# Fitting an antibody to a polar helix on a Ferrimonas thioesterase

Glutamine, serine and threonine are comfortable in water, so a binder that buries them must offer a good fit or replacement hydrogen bonds. That was the problem at this largely helical site on a thioesterase domain protein from Ferrimonas, where polar side chains surrounded a few hydrophobic ones.

Target sequence: MHTQWIQQLTALWHSTIPIAAQMGIRATDFDGDTLTTEADFAANQNLHGTMFAGSIYSHATLTGWGRVWLALQAQGLAGDIVLAEGQIHYRKPVTEAPQCRCTAQAVDLSALREGRNARVSLTVTLGQAARFEGRFVVLPVVPSEP

Starting antibody Fv: VH: QVQLQQSGPGLVKPSGTLSLTCAVSGASVTSPALFSWVRQSPGRGLEWIGGIHLGDIIFYSPSLKSRVTMSVDQPKNQFSLHLTSVTAADTAVYYCARLGFRSSYWGQGTLVTVSS VL: DIQLTQSPSSLSVSVGDRVTITCRASQAITRLLAWYQQKPGKAPKLLLYAASRLASGVPSRFSGSGSGTDFTLTISSLQPEDFATYYCQHFLAPFFFGGGTKVEIK

A model of the two together, with the target as the first chain:
């Protein structure tokens, strides 16, 4: 159980991405393979009383981002994580508090040890309502020059 | 404007409990920032003690974790520090702070002396 | 846990000098680092966030660099009001400060 990491991930999102705080996005569980997150339902509603599609996409994207961040922590690595490509399929309306899940058993970050970009493809699901496919790039951290 | 006002006694006996409160105005104590306690011993550097995010996610410094408790009083918009079993080594100026990624707001500081 | 080591611990300098202070993290922290200025008897004041971004109202003579483990605060031409102690802090819990660098008049 990685309670400290998911609490730190939530605080990191809210301090560096202000809109994530307004959306109420937070990490709720990580078992070593699967990251689980949730978002506020009321803050993210559309005119129809279901969840705004843009909020669903953002929630899924951050869940994928968070799963890569956790892999970095687990492997003692650091890098700047960016979304290179994202595709979402909306299958049915979201009518209650959403929960996203991202499972990955092996995240290959070995390129970072060689000073090269790492590329990570992940799938994030919001129950049966949506499926997100993301391609993330992790940029290696380099020492600054004065 | 975010303002932090500290209160609490400046003298604590050895083995007693240091208790300080920080009243926050201009922002909610449950807002997404790190509401922290930081101390500074005479002639020494800043030491982060702990912080509260969203009123319920609490982080403690590992060196103080066994003796420190922090809490939120949401109706009063305050957060508090309790440090038990104090010794002379705990003599310091104590600051409360709201630490954001792009801003910081600090209380006035409270000198707490641990003495018989 | 990620420790921060500042160097030097103190500097004796003159007005107009270029001042360089370093902060080293025990593990890479990307750009999750802030710099603070503290004058005697006062609370710290945020100078830089995200390693290199100036906080509101901070003069442009202050600059910062770094994106991994090695971070630098630079004062391009020291002014009389810049004599102070400078601290780095990172934002990967526990949120430790560096040990500080005292900049004092020569």
């Amino acid at each position: 159980m990685h309670t400290q990491w998911i609490q730190q991930l939530t605080a990191l999102w809210h301090s560096t991405i202000p809109i994530a705080a307004q959306m109420g996005i937070r990490a709720t569980d990580f078992d070593g393979d699967t990251l689980t997150t949730e978002a506020d339902f009321a803050a993210n509603q559309n005119l129809h009383g279901t969840m705004f599609a843009g909020s669903i996409y953002s929630h899924a994207t951050l869940t994928g981002w968070g799963r890569v961040w956790l892999a970095l922590q687990a492997q003692g690595l650091a890098g700047d994580i960016v979304l290179a490509e994202g595709q979402i399929h909306y299958r049915k309306p979201v009518t209650e508090a959403p929960q996203c899940r991202c499972t990955a058993q092996a995240v290959d970050l070995s390129a970072l040890r060689e000073g090269r970009n790492a590329r990570v493809s992940l799938t994030v699901t919001l129950g049966q309502a949506a499926r997100f496919e993301g391609r993330f790039v992790v940029l290696p951290v380099v020492p600054s020059e004065p | 404007q975010v303002q932090l006002q500290q209160s609490g006694p400046g003298l604590v006996k050895p083995s007693g409990t240091l208790s300080l409160t920080c009243a926050v105005s201009g922002a909610s104590v449950t807002s997404p920032a790190l509401f922290s306690w930081v101390r500074q011993s005479p002639g020494r550097g800043l030491e982060w003690i702990g912080g509260i995010h969203l009123g319920d996610i609490i982080f403690y410094s590992p060196s103080l974790k066994s003796r420190v408790t922090m809490s939120v009083d949401q109706p009063k918009n305050q957060f508090s520090l309790h440090l038990t079993s104090v010794t002379a080594a705990d003599t310091a100026v104590y600051y409360c702070a709201r630490l954001g990624f792009r801003s910081s707001y600090w209380g006035q500081g409270t000198l707490v002396t641990v003495s018989s | 846990d990620i420790q921060l080591t500042q160097s030097p611990s103190s500097l004796s300098v003159s007005v107009g000098d270029r001042v360089t202070i370093t902060c080293r993290a025990s593990q890479a922290i990307t750009r999750l680092l802030a710099w603070y200025q503290q004058k005697p008897g006062k609370a710290p004041k945020l100078l830089l966030y995200a390693a290199s971004r100036l906080a509101s109202g901070v003069p442009s003579r202050f600059s910062g660099s770094g994106s991994g483990t090695d971070f630098t605060l630079t004062i391009s031409s020291l002014q009389p009001e810049d004599f102070a102690t400078y601290y780095c802090q990172h934002f990967l819990a526990p949120f430790f400060f560096g040990g500080g660098t005292k900049v004092e008049i020569k």

All structures and binding effects here came from prediction, not laboratory measurement. Residues are numbered sequentially along each chain; antibody residues are marked VH or VL, and unmarked ones belong to the target. Each trial was compared with the parent sequence, the best design up to that point.

## Trial 1: VL L92K

VL Leu92, in CDR-L3, packed against Gln8. Substituting lysine was predicted to disfavor binding. The variant had no reliable pose, but a charge may have suited this position less than a hydrocarbon did.

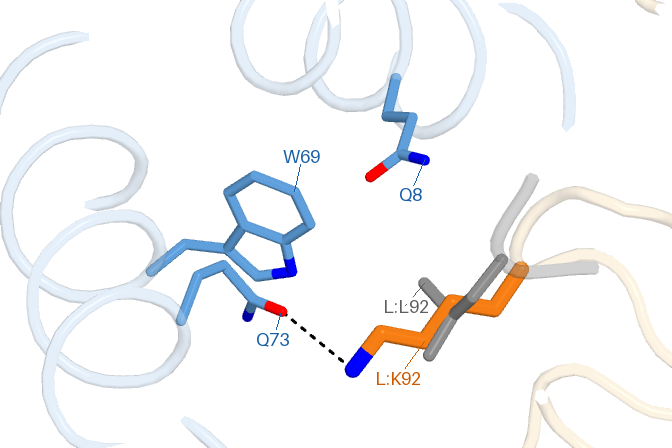
VL L92K near Gln8, Trp69 and Gln73, with the old side chain gray, the new one orange and target residues blue. These views use one predicted model apiece and draw its polar contacts as dashes; the text follows the consensus of the predictions, so the two can differ.

## Trial 2: VH F59Y + VH F101Y + VL P94S

VH Phe59 lay against Gln7, Gln8 and Ala11, VH Phe101 covered Ser15 and Thr16, and VL Pro94 grazed Gln4. For this variant, predicted binding strength shrank. Its placement was uncertain, and the added hydroxyls could not be judged individually.

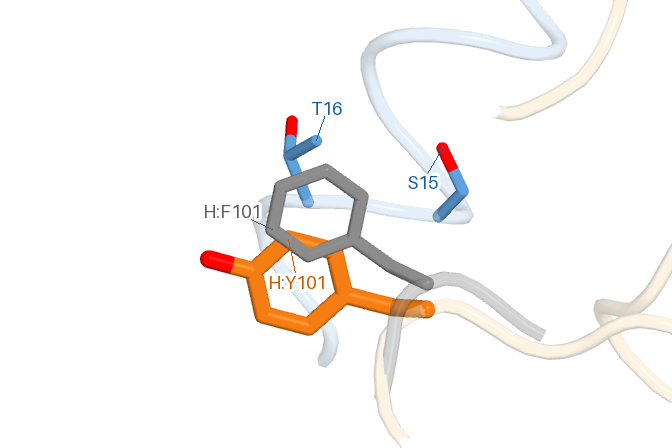
VH F101Y beside Ser15 and Thr16, overlaid on the parent's pose.

## Trial 3: VH I57E + VL R31S + VL L32M

VH Ile57 touched Gln7, VL Arg31 formed a salt bridge with Asp80, and VL Leu32 met Leu12. The computed result was weaker binding, without a dependable pose. Serine could not preserve the salt bridge, though either accompanying substitution might also have hurt.

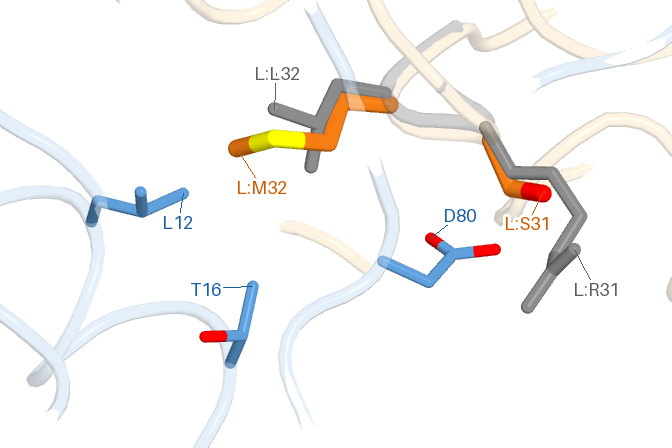
VL L32M + VL R31S with Leu12, Thr16 and Asp80, overlaid on the parent's pose.

## Trial 4: VH L54V + VH F59E + VL L92Y

VH Leu54 rested on His14, VH Phe59 on Gln7, Gln8 and Ala11, and VL Leu92 on Gln8. The model suggested that these substitutions left affinity lower than before. No clear pose emerged; trading a packed ring for a carboxylate was one plausible cost.

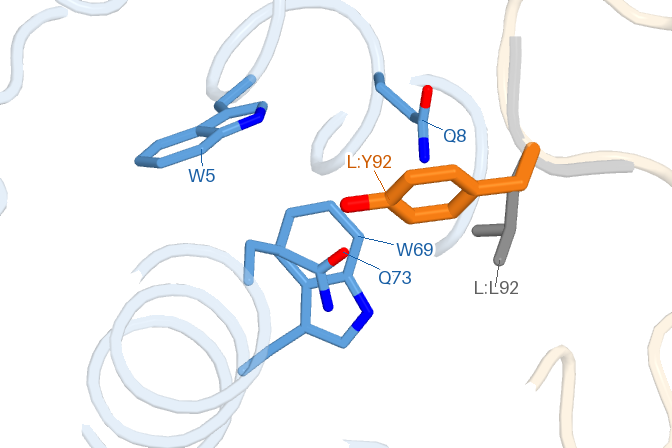
VL L92Y among Trp5, Gln8, Trp69 and Gln73, overlaid on the parent's pose.

## Trial 5: VL L32G

VL Leu32 paired with Leu12 from CDR-L1. Glycine here was predicted to work against binding. The model could not place the variant confidently, perhaps because removing the side chain sacrificed a hydrophobic contact and loosened the loop.

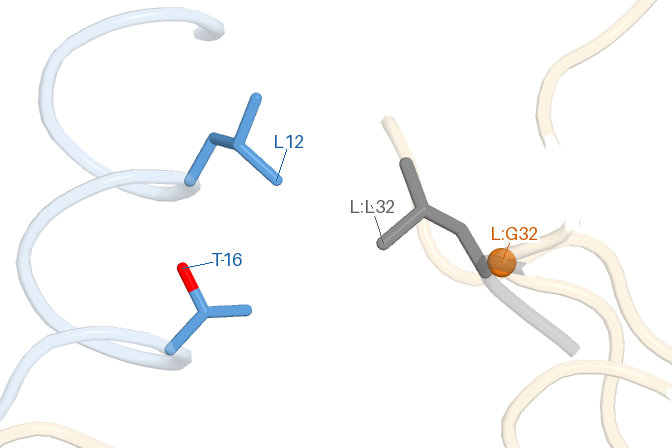
VL L32G next to Leu12 and Thr16.

## Trial 6: VH L54S

VH Leu54, in CDR-H2, packed against His14. With serine, predicted binding strength grew greatly, and this became the parent sequence.

VH Ser54 only brushed His14. VH His53 left His14 and hydrogen-bonded to Ser15, VH Arg102 gained a bond to the Thr16 backbone, and VL Gly66 lost one to Ser144. The smaller side chain may have let the heavy-chain loops settle more comfortably against the helix.

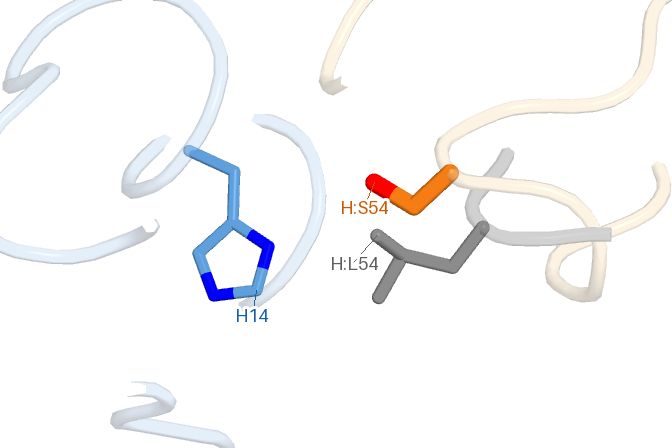
VH L54S beside His14.

## Trial 7: VH H53F

VH His53 touched Ala11 and hydrogen-bonded to Ser15. Computed binding was weaker with phenylalanine. The new ring contacted Ala11, His14 and Ser15, but the hydrogen bond disappeared and VH Phe59 lost Ala11. In this setting, the extra packing apparently did not cover those losses.

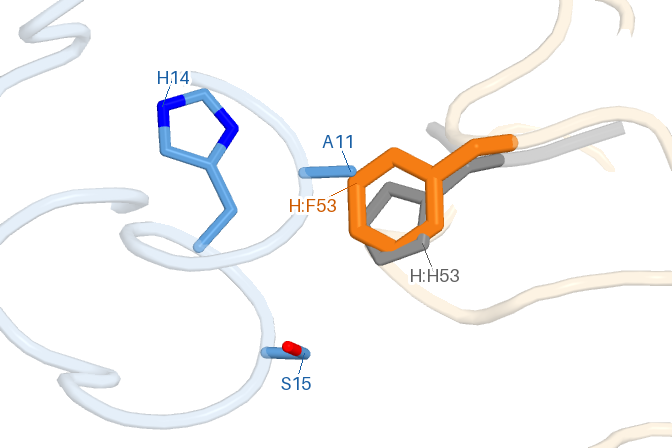
VH H53F with Ala11, His14 and Ser15.

## Trial 8: VL L92R

VL Leu92 still lay against Gln8. The model suggested that arginine left affinity far lower, with no trustworthy pose. As with lysine, a long, charged side chain seemed a poor replacement for leucine.

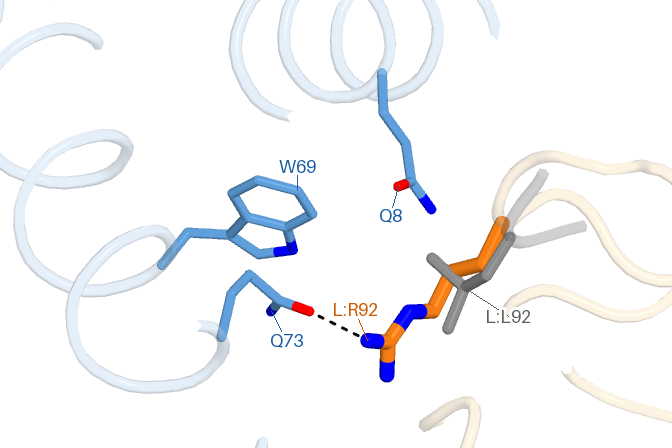
VL L92R near Gln8, Trp69 and Gln73.

## Trial 9: VH H53Y + VH F59Y + VL I29T

VH His53 contacted Ala11 and Ser15, VH Phe59 covered Gln7, Gln8 and Ala11, and VL Ile29 skimmed Ala78. Together, the substitutions were predicted to disfavor binding strongly. The pose was too uncertain to explain why. VH F59Y had now appeared in two unfavorable combinations, but never alone.

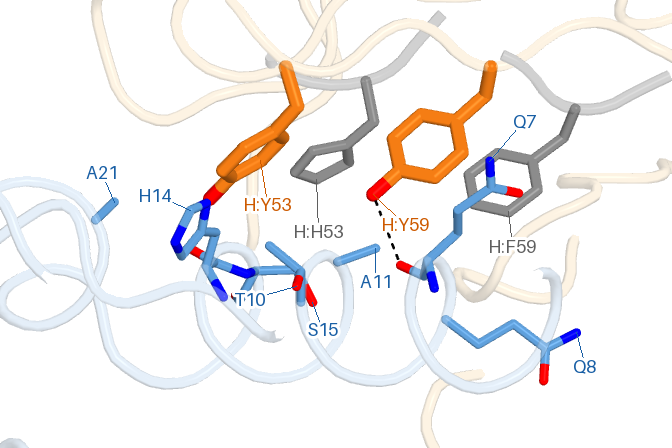
VH H53Y + VH F59Y along Gln7, Gln8, Thr10, Ala11, His14 and Ser15.

## Trial 10: VH I57H

VH Ile57 by now spanned Gln7 and Thr10. With histidine, predicted binding strength fell sharply. The new side chain kept Thr10 but lost Gln7, suggesting that a flat, polar ring fitted this stretch less well than a branched hydrocarbon.

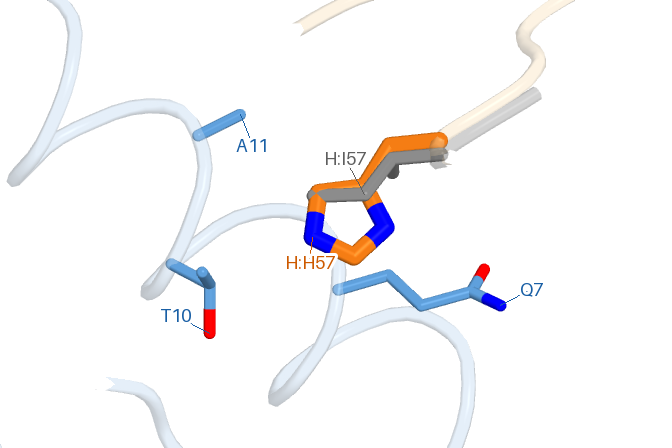
VH I57H beside Gln7, Thr10 and Ala11.

## Trial 11: VL F91W

VL Phe91, in CDR-L3, had no consistent target contact. Tryptophan gave tighter computed binding and joined the parent sequence. The backbone of VL Trp91 hydrogen-bonded to Gln8, so the larger ring may have helped indirectly, by adjusting how the loop sat.

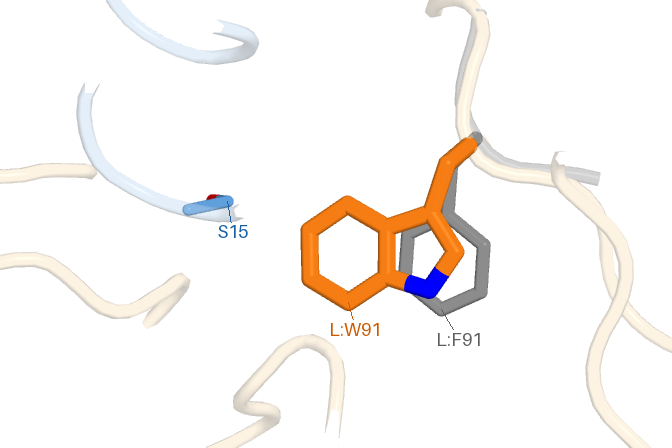
VL F91W near Ser15.

## Trial 12: VL A93F

VL Ala93 hydrogen-bonded to Gln8 through its backbone. The model suggested that phenylalanine left affinity about where it was, and alanine stayed. The bond survived and the ring added packing on Gln4 and Gln8, but covering these polar side chains apparently earned little.

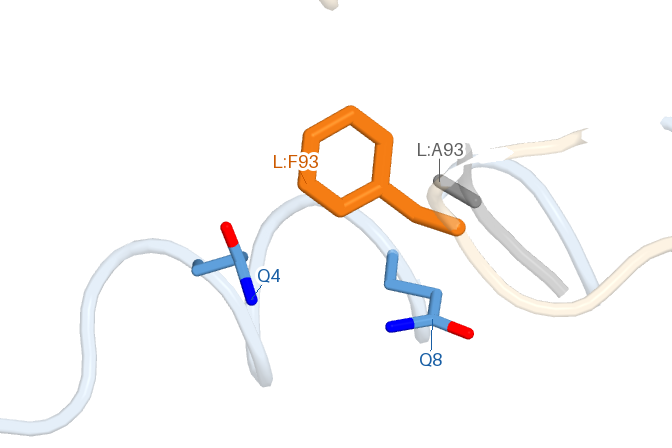
VL A93F with Gln4 and Gln8.

## Trial 13: VL T30D

VL Thr30 sat against Gly79, Asp80 and Val141. Aspartate here was predicted to disfavor binding. It kept Val141 but brought a negative charge close to Asp80, a likely source of repulsion. Two interactions the parent had acquired also vanished: a hydrogen bond from VH Ser54 to His14 and a salt bridge from VH Asp56 to Arg26.

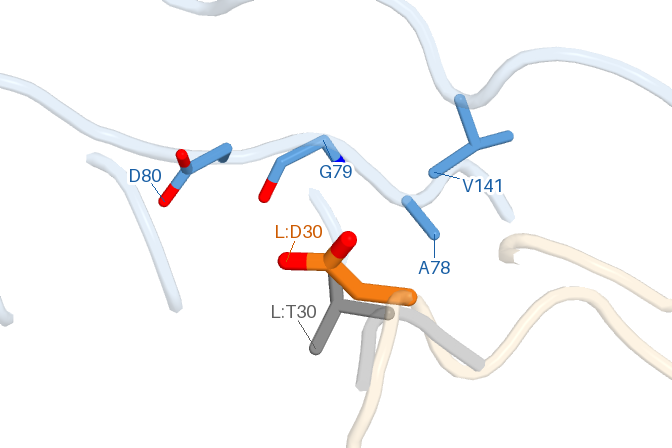
VL T30D among Ala78, Gly79, Asp80 and Val141.

## Trial 14: VH L34W + VH H53F + VH S104D

VH His53 touched Ala11 and bonded to Ser15, while VH Leu34 and VH Ser104 made no lasting target contact. For this variant, predicted binding strength grew, and all three substitutions entered the parent sequence.

VH Trp34 reached Ala11, VH Phe53 packed on Ala11 and His14, and VH Asp104 stayed clear of the target. VH Phe59 gained Gln4 and VL Leu92 gained Trp69, although VH Pro32 and VH Ser54 lost their His14 interactions and VH Asp56 its salt bridge. Alanine's small side chain plausibly left room for both rings. VH H53F had been unfavorable alone in an earlier parent, so context seemed to matter, and no single substitution could take the credit.

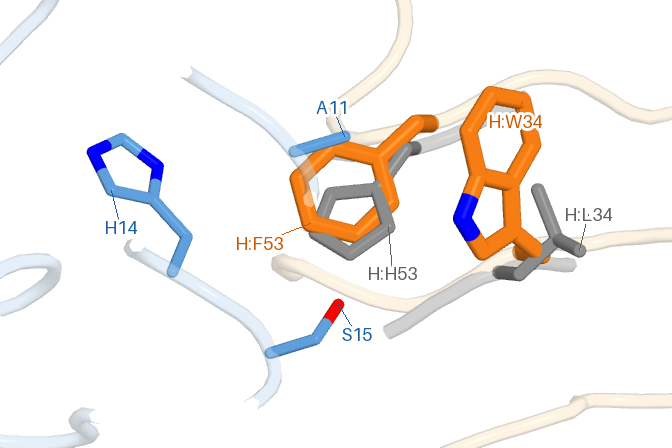
VH H53F + VH L34W around Ala11, His14 and Ser15.

## Trial 15: VL L92K

VL Leu92 now touched both Gln8 and Trp69. Computed binding with lysine was much weaker. It kept Gln8 and hydrogen-bonded to Gln73, but lost Trp69, while VL Leu32 lost Leu12. A new polar bond was apparently poor compensation for that hydrophobic packing.

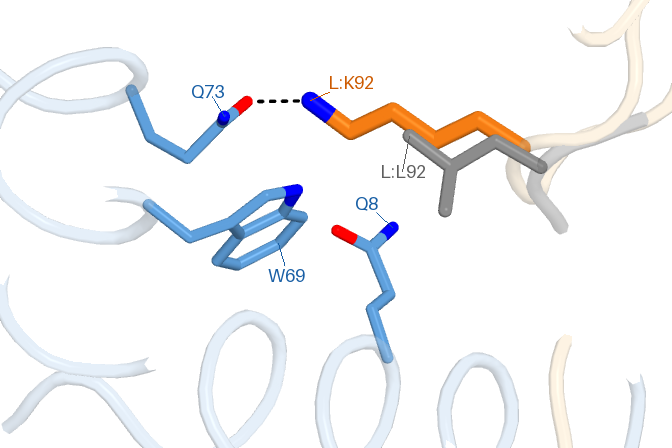
VL L92K with Gln8, Trp69 and Gln73.

## Trial 16: VH W34I + VL T30V + VL P94Y

VH Trp34 packed on Ala11, VL Thr30 lightly touched Ala78, Gly79, Asp80 and Val141, and VL Pro94 grazed Gln4 and Gln8. The model suggested that these substitutions left affinity far lower, and none was kept.

VL Val30 packed on Gly79 and VL Tyr94 bonded to Gln4, but VH Ile34 no longer held Ala11. Other contacts shifted too, with losses at Gln4, Thr10 and Trp69 and gains at Leu12 and His14. Removing the tryptophan may have mattered, though its effect was not isolated.

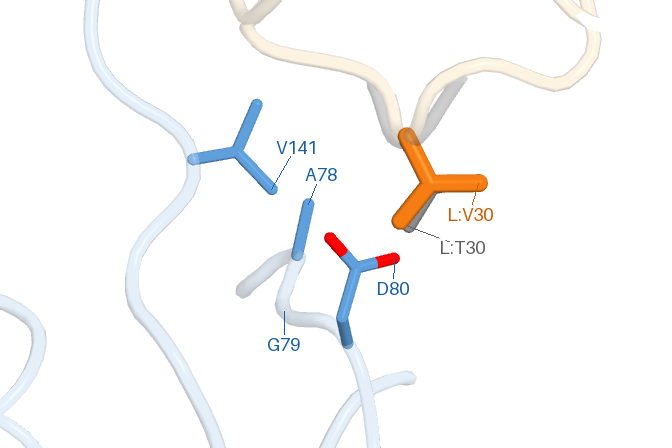
VL T30V beside Ala78, Gly79, Asp80 and Val141.

## The resulting design

The best design came from trial 14 and carried VH L34W + VH H53F + VH L54S + VH S104D + VL F91W. It had a confidently modelled interface and was predicted to bind far better than the starting antibody.

Final sequence: VH: QVQLQQSGPGLVKPSGTLSLTCAVSGASVTSPAWFSWVRQSPGRGLEWIGGIFSGDIIFYSPSLKSRVTMSVDQPKNQFSLHLTSVTAADTAVYYCARLGFRSDYWGQGTLVTVSS VL: DIQLTQSPSSLSVSVGDRVTITCRASQAITRLLAWYQQKPGKAPKLLLYAASRLASGVPSRFSGSGSGTDFTLTISSLQPEDFATYYCQHWLAPFFFGGGTKVEIK

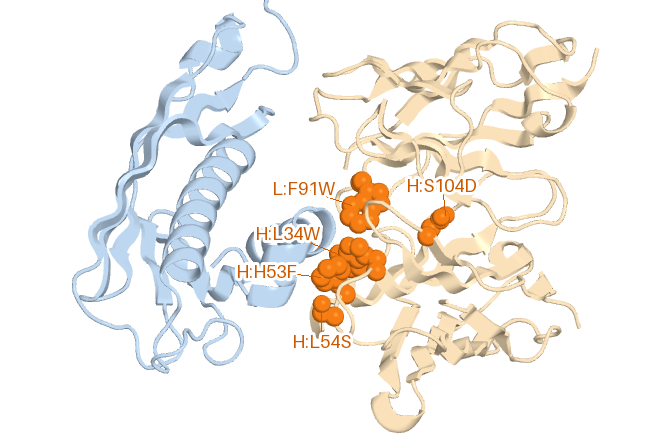
The final complex, with the target pale blue, the antibody pale orange and substituted side chains as orange spheres.

## What this target wants

The predictions favored hydrophobic side chains fitted along the helix. VH Trp34 and VH Phe53 covered Ala11 together, VH Ile57 spanned Gln7 and Thr10, and VH Phe59 lay across Gln4, Gln7 and Gln8. VH Phe101 and VL Trp91 met Ser15, while leucines at VL 32 and VL 92 reached Leu12 and Trp69, respectively. Beside His14, a small serine was preferred to leucine at VH 54.

Hydrogen bonds involving backbone atoms completed the interface: VH Arg102 to Thr16, VL Ala93 to Gln8, and framework VL Ser67 and VL Gly68 to Val141.

The predictions argued against positive charge at VL 92, negative charge at VL 30 near Asp80, glycine at VL 32 and histidine at VH 57. Extra contacts alone were not enough, and the favored designs preserved the packing around Gln7, Ala11 and Leu12.